The target is the transcriptional regulator AbiEi, the antitoxin of a bacterial type IV toxin-antitoxin system.

Target sequence: MKQLQETGRLKKLSRGLYYVPRQSAYGALPPDDRKLVAAFLRDDNFLLLSPASYNTLELGGTQLYNRTVVYNHKRHGRFTFGNRTFDFRMKPRFPRRLSHEFLIVDLLNNLDELAEEHEDLLRNAQLKAPTLDRRKLMQAASNFGTVATKQLVKKWLDV

Starting nanobody, numbered sequentially: QVQLVESGGGLVQAGGSLRLSCAASGSISDVLIMGWYRQAPGKQRELVATIILGDSIYYADSVKGRFTISRDNAKNTVYLQMNSLKPEDTAVYYCRHLLLEGKEMNPYWGQGTQVTVSS

Predicted structure:
């Protein structure tokens, strides 16, 4: 550990956290986000949401988040590793993997974090909802939605 | 039909306070977003504060810590408490609600109320 760190083959990001930088023509490259988060948490049970994750919904807007969010069971708060910032959110429940159904529910839960695009995103999310799997969307709302999100999804799906 | 009526605007000295009210009348069902916008002379209308899905509150950076949005569901009324007012807060303040009516999300606006902050 110490010897590898001294030779530049292992770089320290924080106390007790290291990675092996990949080499390129322009120097060391940053590690994969999943590996970094797993090492920091000492746990593989987390859900990673990048700014690009919400873009897969194709709801418009220029940027829904400007940070990577990590739902997990161990850490809460904003942590910076090198030049990258992660927003760790400790949650009792989150899915094992992302889905468009979960992303809609998560968007509704966190709509207040989005600048001035609330109404447009909300309108576009309502238009997107019927294109998704109805049962999966209801399950995601039931399992992971706030009270308001559950009620709204139920109304959208006419239940 | 839903109607929104603002009140509480007026002239106040810098550092003072005002409380705006927005009373909603008509068939009020599913209000998704309720809040306040303002428009200063020669400027575009801007968002001030909103209550989102009944749970969450958003404030524009320019008013955080000075303005407070709240509601009284029994009176179908939304309030904007404006403290530590500055001349830059001078504007027409508009109440705006977004309602879910059937499957349509329909916006409703109040007529606006003038707030003037003198130095």
């Amino acid at each position: 550990m110490k010897q590898l760190q001294e030779t530049g083959r292992l770089k320290k990001l924080s106390r007790g956290l290291y990675y092996v930088p990949r080499q390129s023509a322009y120097g060391a490259l940053p590690p994969d986000d999943r590996k970094l988060v797993a090492a920091f948490l000492r746990d593989d049970n987390f859900l990673l949401l990048s700014p690009a994750s919400y873009n897969t919904l194709e709801l418009g807007g220029t940027q829904l988040y400007n940070r990577t969010v990590v739902y997990n069971h161990k850490r809460h708060g904003r942590f910076t590793f090198g030049n990258r910032t992660f927003d760790f959110r400790m949650k009792p429940r989150f899915p094992r993997r992302l889905s468009h159904e979960f992303l809609i529910v998560d968007l509704l839960n966190n709509l207040d974090e989005l600048a001035e695009e609330h109404e447009d995103l909300l309108r576009n999310a309502q238009l997107k909802a019927p294109t998704l799997d109805r049962r999966k969307l209801m399950q995601a709302a039931s399992n992971f939605g706030t009270v308001a999100t559950k009620q709204l999804v139920k109304k959208w799906l006419d239940v | 039909q839903v109607q929104l009526v603002e009140s509480g605007g007026g002239l106040v000295q810098a550092g003072g306070s005002l409380r705006l009210s927005c009373a909603a009348s008509g068939s009020i069902s599913d209000v998704l977003i309720m809040g306040w916008y303002r428009q200063a002379p020669g400027k575009q209308r801007e968002l001030v504060a909103t209550i989102i899905l009944g749970d969450s509150i958003y404030y524009a950076d320019s008013v955080k810590g000075r303005f407070t949005i709240s509601r009284d569901n029994a009176k179908n009324t939304v309030y904007l408490q404006m403290n530590s007012l500055k001349p830059e807060d001078t504007a027409v303040y508009y109440c705006r609600h977004l309602l879910l009516e059937g499957k349509e999300m329909n916006p409703y606006w109040g007529q606006g109320t003038q707030v003037t902050v003198s130095s």

All structures and binding changes here were computed, not measured.

Round 1 made the CDR1 swaps L32->M/I33->G. L32 had grazed target L122 and L152, while I33 had rested against target H118, E119 and L122. The variant was predicted to engage the target far less strongly than the starting design, which remained the template. No reliable pose emerged. Glycine probably left a hollow, though either swap could have been responsible.

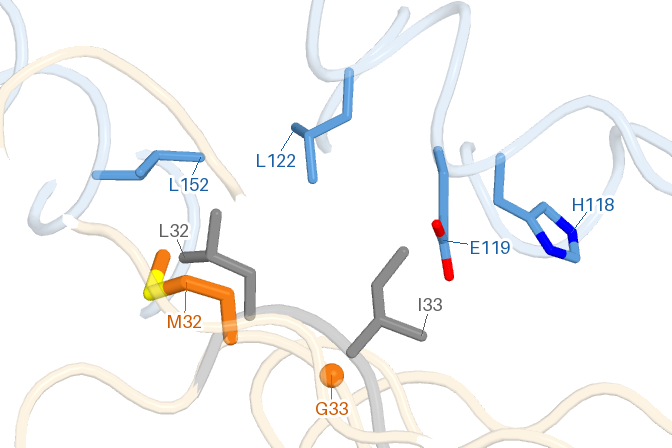
L32->M/I33->G overlaid on the template's pose near target H118, E119, L122 and L152, with old side chains gray, new ones orange and target residues blue. Throughout, dashed lines are the polar contacts of just the one model drawn; the discussion ignores those that don't recur across predictions.

Round 2 tried M105->Q in CDR3. The methionine had lain against target L122, R123, Q126 and W156, its backbone hydrogen-bonding to R123. With glutamine introduced, predicted affinity fell sharply. The model found no convincing placement, so a polar amide apparently could not replace methionine in this loop as it stood.

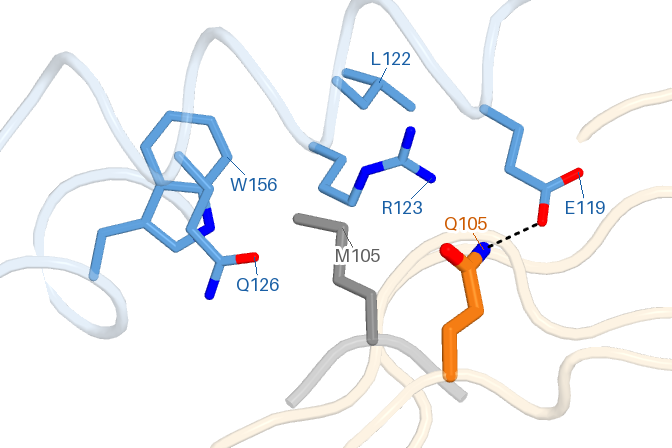
M105->Q beside target L122, R123, Q126 and W156.

Round 3 paired I28->T/I33->V. I28 had made no consistent contact, whereas I33 had touched target H118, E119 and L122. The modelled result was no real shift in binding, and the template stayed. T28 also made no consistent contact. The shorter valine lost target L122, but binder L53 picked up target L108, perhaps compensating.

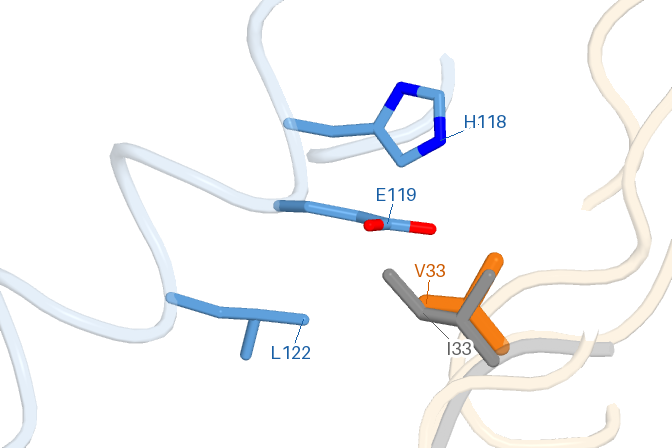
I33->V beside target H118, E119 and L122.

Round 4 tested L32->M alone, at the edge of target L122 and L152. Against the template, it lowered predicted affinity greatly and left the pose uncertain. This swap could thus have accounted for round 1 by itself. Such light contacts do not explain the loss, but leucine may have supported the shape of CDR1.

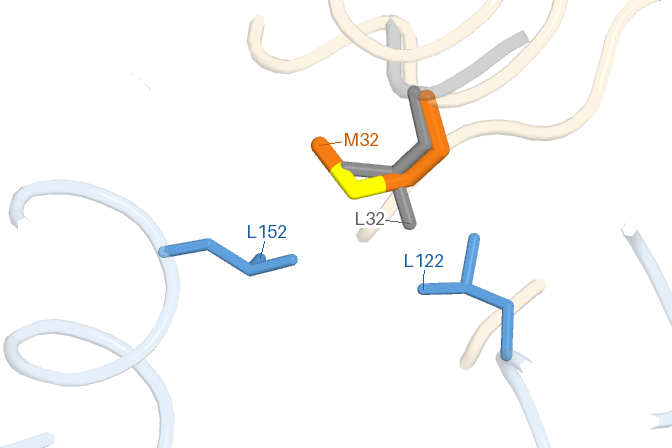
L32->M near target L122 and L152.

In round 5, R96->G removed a CDR3 side chain that had formed a salt bridge with target E119. Severe impairment of binding was predicted, with no dependable pose. The charge pair was probably an anchor, although glycine may also have loosened the loop's base.

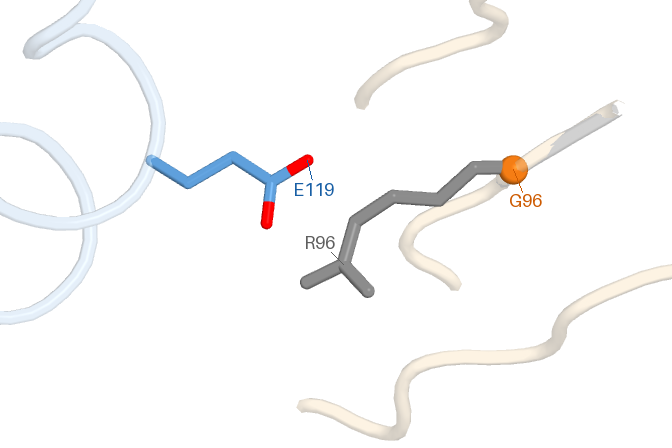
R96->G overlaid on the template's pose at target E119.

Round 6 put I52->R into CDR2, where isoleucine had nestled against target L111, D112 and H118. Predicted affinity came out behind the template's, and the binder could not be placed with confidence. Despite the nearby aspartate, a long, charged chain seemed ill suited to this partly hydrophobic site.

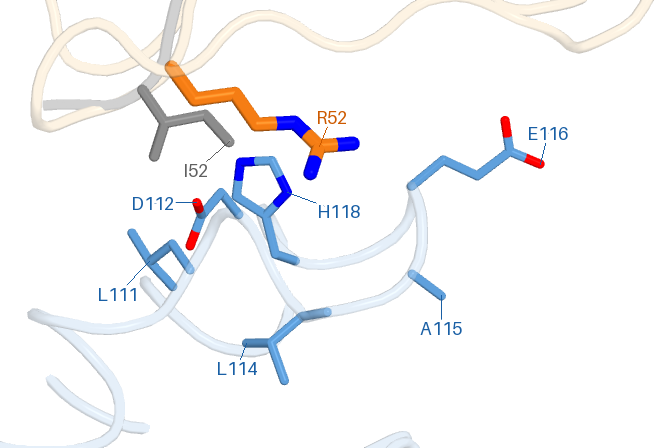
I52->R among target L111, D112, A115 and H118.

Round 7 tried D55->M, at a CDR2 position that had only brushed target A148. The variant was predicted to engage the target about as strongly as the template and was not kept. Methionine also only brushed A148, suggesting that this peripheral position was too exposed for its chemistry to matter much.

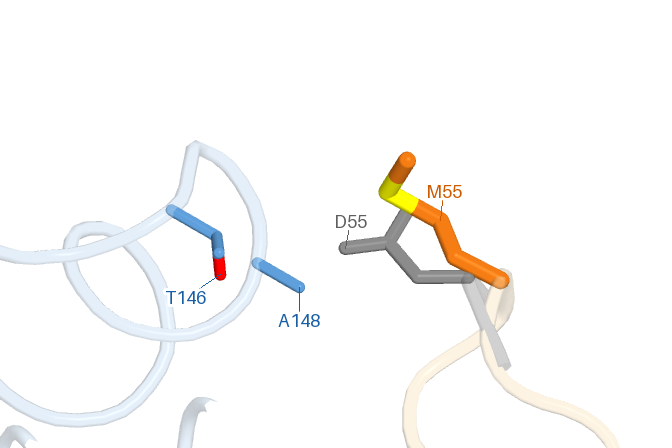
D55->M near target T146 and A148.

Round 8 made M105->D, again replacing the methionine against target L122, R123, Q126 and W156. Modelled affinity dropped steeply, and no trustworthy pose remained. Aspartate was probably too short to fill the site and costly to bury, even near an arginine.

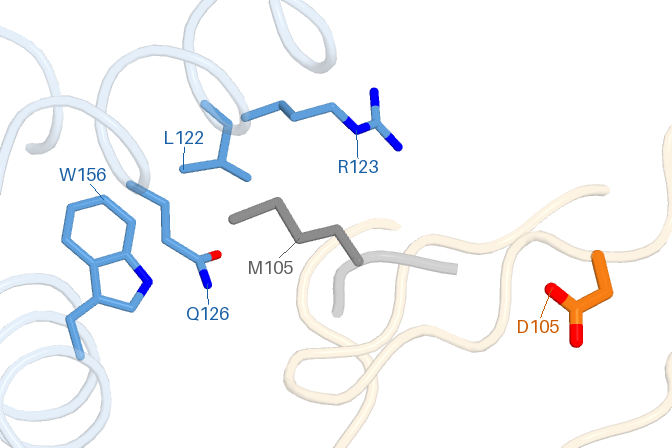
M105->D overlaid on the template's pose at target L122, R123, Q126 and W156.

Round 9 combined S56->N/Y58->Q in CDR2. S56 had touched target D112, and Y58 had leaned on target A115 and H118. The prediction showed little change in binding, so the template stood. N56 still touched D112, and Q58 traded the ring's packing for a hydrogen bond to H118. Binder L53 gained target L108, while binder I33 lost H118. These exchanges seemingly cancelled out.

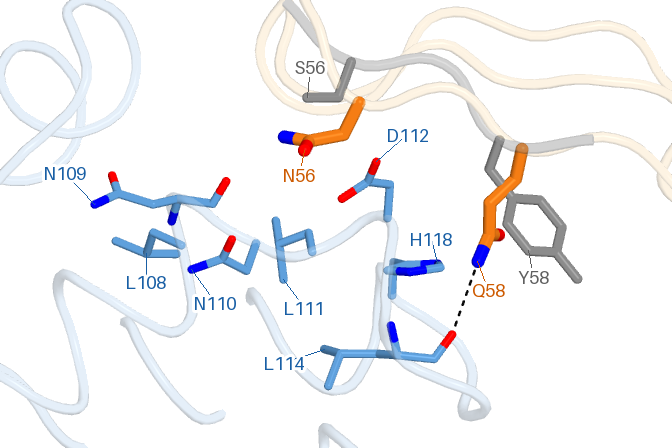
S56->N/Y58->Q near target L111, D112 and H118.

Round 10 introduced T50->L, where the CDR2 threonine had just reached target H118. Predicted affinity stayed near baseline, and the swap was dropped. Leucine packed against H118 and binder L53 reached target L108, but binder I33 lost target E119 and binder Y58 lost H118. The extra bulk apparently just redistributed the contacts.

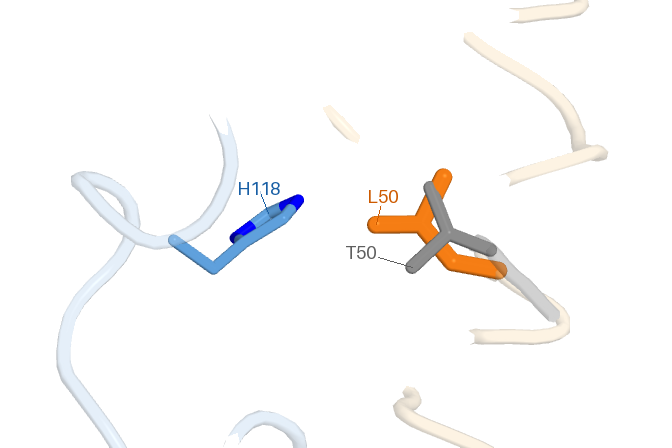
T50->L beside target H118.

Round 11 changed CDR3 by M105->Q/P107->A. M105 had covered target L122, R123, Q126 and W156, and P107 had skimmed R123. Enhanced binding was predicted, and this variant became the template. Q105 gave up W156 but kept the other three, hydrogen-bonding to Q126 and the backbone of L122. A107 had no lasting target contact. Since glutamine alone had fared badly, removing the rigid proline probably let the loop position the amide. P107->A was not tested alone.

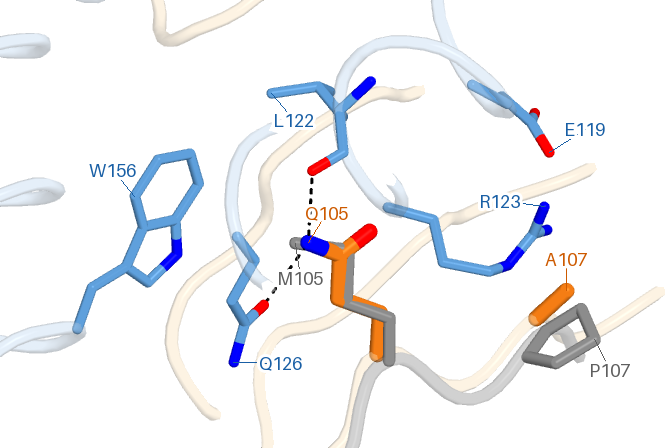
M105->Q/P107->A near target L122, R123, Q126 and W156.

Round 12 tried D30->E/I52->F. In CDR1, D30 had formed a salt bridge with target K155, while I52 had contacted target L111, D112 and H118. Predicted affinity came out far behind the new template's, without a credible pose. The ring may have crowded its site, or the longer acid may have misaligned the salt bridge.

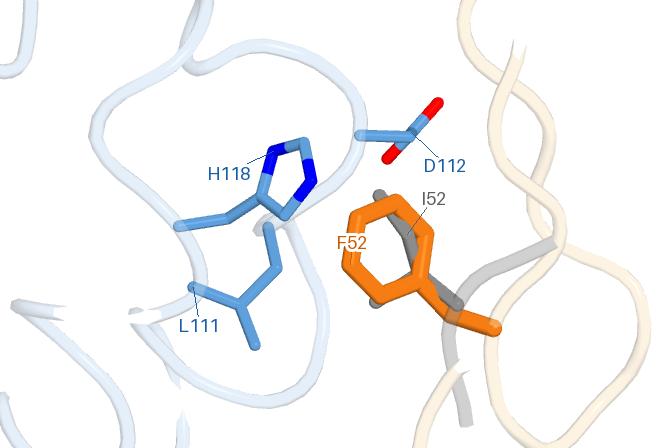
I52->F overlaid on the template's pose at target L111, D112 and H118.

Round 13 made I52->V, trimming one carbon from the side chain against target L111, D112 and H118. The variant was predicted to bind much more weakly, and its placement was unresolved. With both arginine and valine faring worse, the site seemed to need a close match to isoleucine's size and shape.

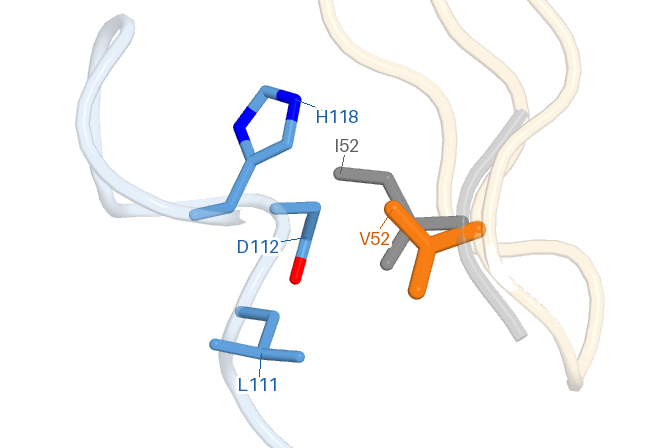
I52->V overlaid on the template's pose at target L111, D112 and H118.

Round 14 joined I33->V/A107->P. I33 had met target H118, E119 and L122, and A107 had stayed largely clear of the target. Predicted affinity plunged, and no firm pose was found. Valine had been tolerated in round 3, so the likelier cause was restoring proline alongside Q105, the pairing from round 2.

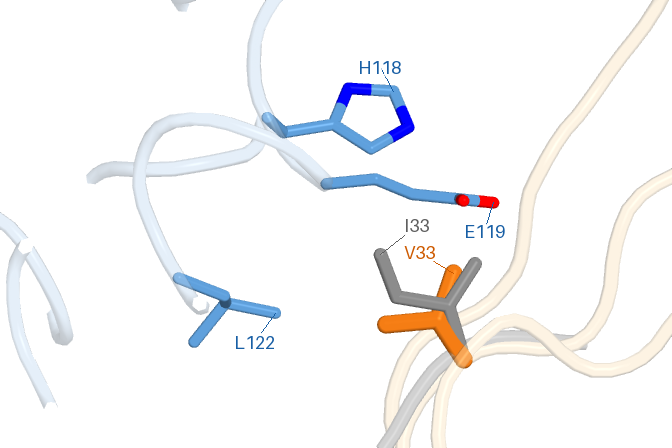
I33->V overlaid on the template's pose at target H118, E119 and L122.

Round 15 applied L32->E/I33->Y, where L32 had grazed target L122 and L152 and I33 had adjoined target H118, E119 and L122. The model gave a large decline in binding and no reliable arrangement. A charge near two leucines and a bulky ring in an aliphatic site were both plausible causes.

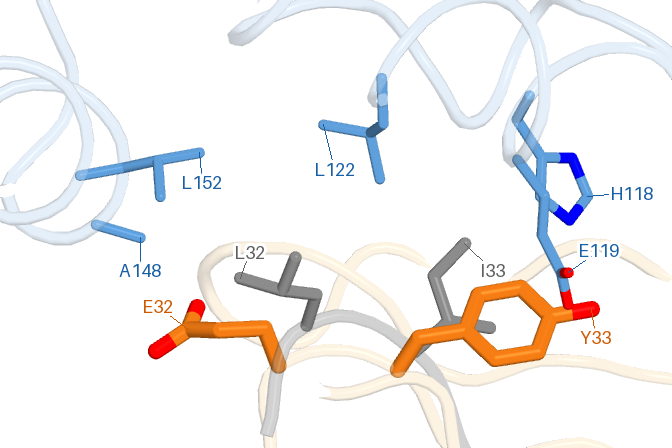
L32->E/I33->Y overlaid on the template's pose near target H118, E119, L122 and L152.

Round 16 made L98->F/Q105->I in CDR3. L98 had touched target E119, and Q105 had packed against target L122, R123 and Q126, hydrogen-bonding to L122 and Q126. The pair lowered predicted affinity heavily and left the pose in doubt. Isoleucine could not supply the amide's bonds, and phenylalanine may have been too large, but neither was tested separately.

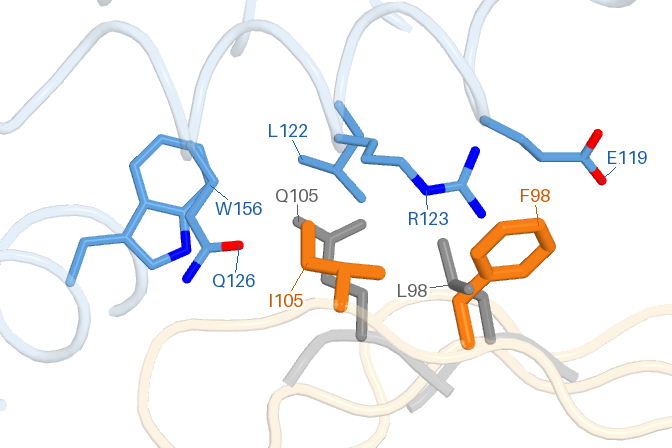
L98->F/Q105->I near target E119, L122, R123 and Q126.

Round 17 tried I33->L, again at the residue against target H118, E119 and L122. Stronger binding was predicted, and the variant became the template. Leucine retained all three contacts, while binder Y58 gained a hydrogen bond to the backbone of target A115. Moving the branch point at constant size may have let the neighboring CDR2 settle better.

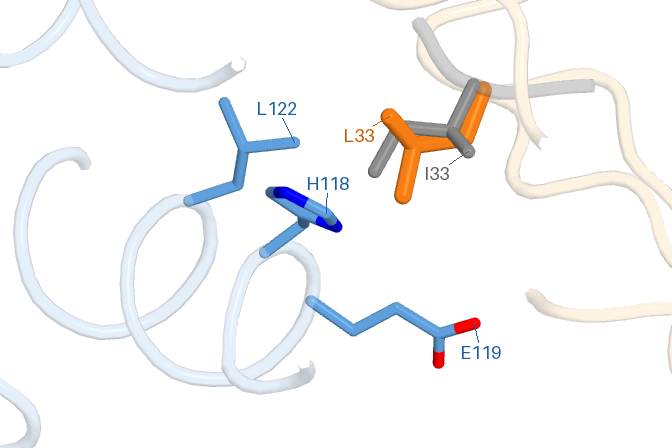
I33->L beside target H118, E119 and L122.

Round 18 combined L53->I/I57->N in CDR2. L53 had packed against target L152, and I57 had lightly touched target D112. Predicted affinity came out well behind the template's, a large loss with no settled pose. Different branching at 53 or a polar residue at 57 may have disturbed the loop.

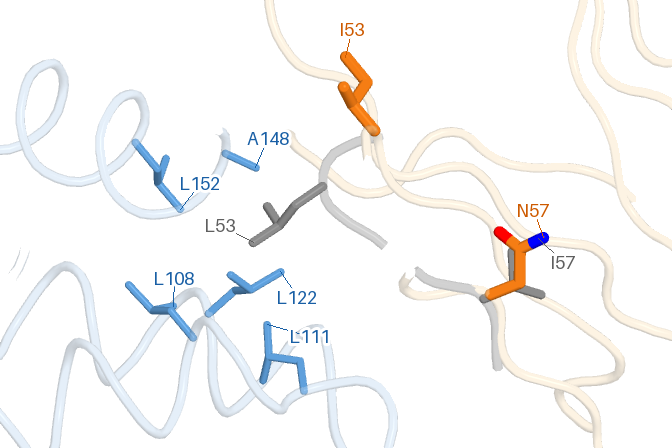
L53->I/I57->N overlaid on the template's pose near target L108, L111 and L152.

The best design came from round 17 and carried I33->L/M105->Q/P107->A. It was predicted to bind far better than the starting nanobody, with a confidently modelled interface.

Final sequence: QVQLVESGGGLVQAGGSLRLSCAASGSISDVLLMGWYRQAPGKQRELVATIILGDSIYYADSVKGRFTISRDNAKNTVYLQMNSLKPEDTAVYYCRHLLLEGKEQNAYWGQGTQVTVSS

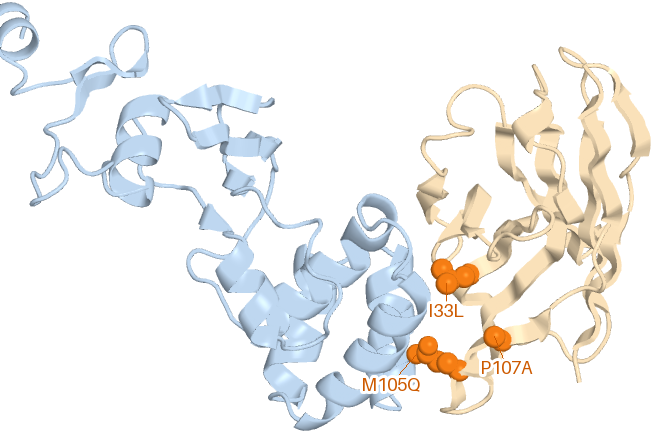
The final complex, with the target pale blue, the binder pale orange and side chains that differ from the start shown as orange spheres.

Against this largely helical surface, the predictions favor closely fitted aliphatic side chains: binder L33 against target H118, E119 and L122, binder I52 against target L111, D112 and H118, and binder L53 against target L152. Binder L32 is also worth keeping, despite its slight contact.

They favor complementary charges too, above all binder R96 with target E119. The final model also paired binder D30 with target K155 and binder K103 with target D158, though neither was tested in isolation. At binder position 105, the preference is for glutamine, hydrogen-bonding to target Q126 and the backbone of L122 and R123, provided that 107 is alanine rather than proline.

Binder positions 28, 50, 55, 56 and 58 tolerated the swaps tried, without predicted gain. The predictions argue against removing R96, replacing L32, resizing I52, burying aspartate at 105, or pairing Q105 with P107.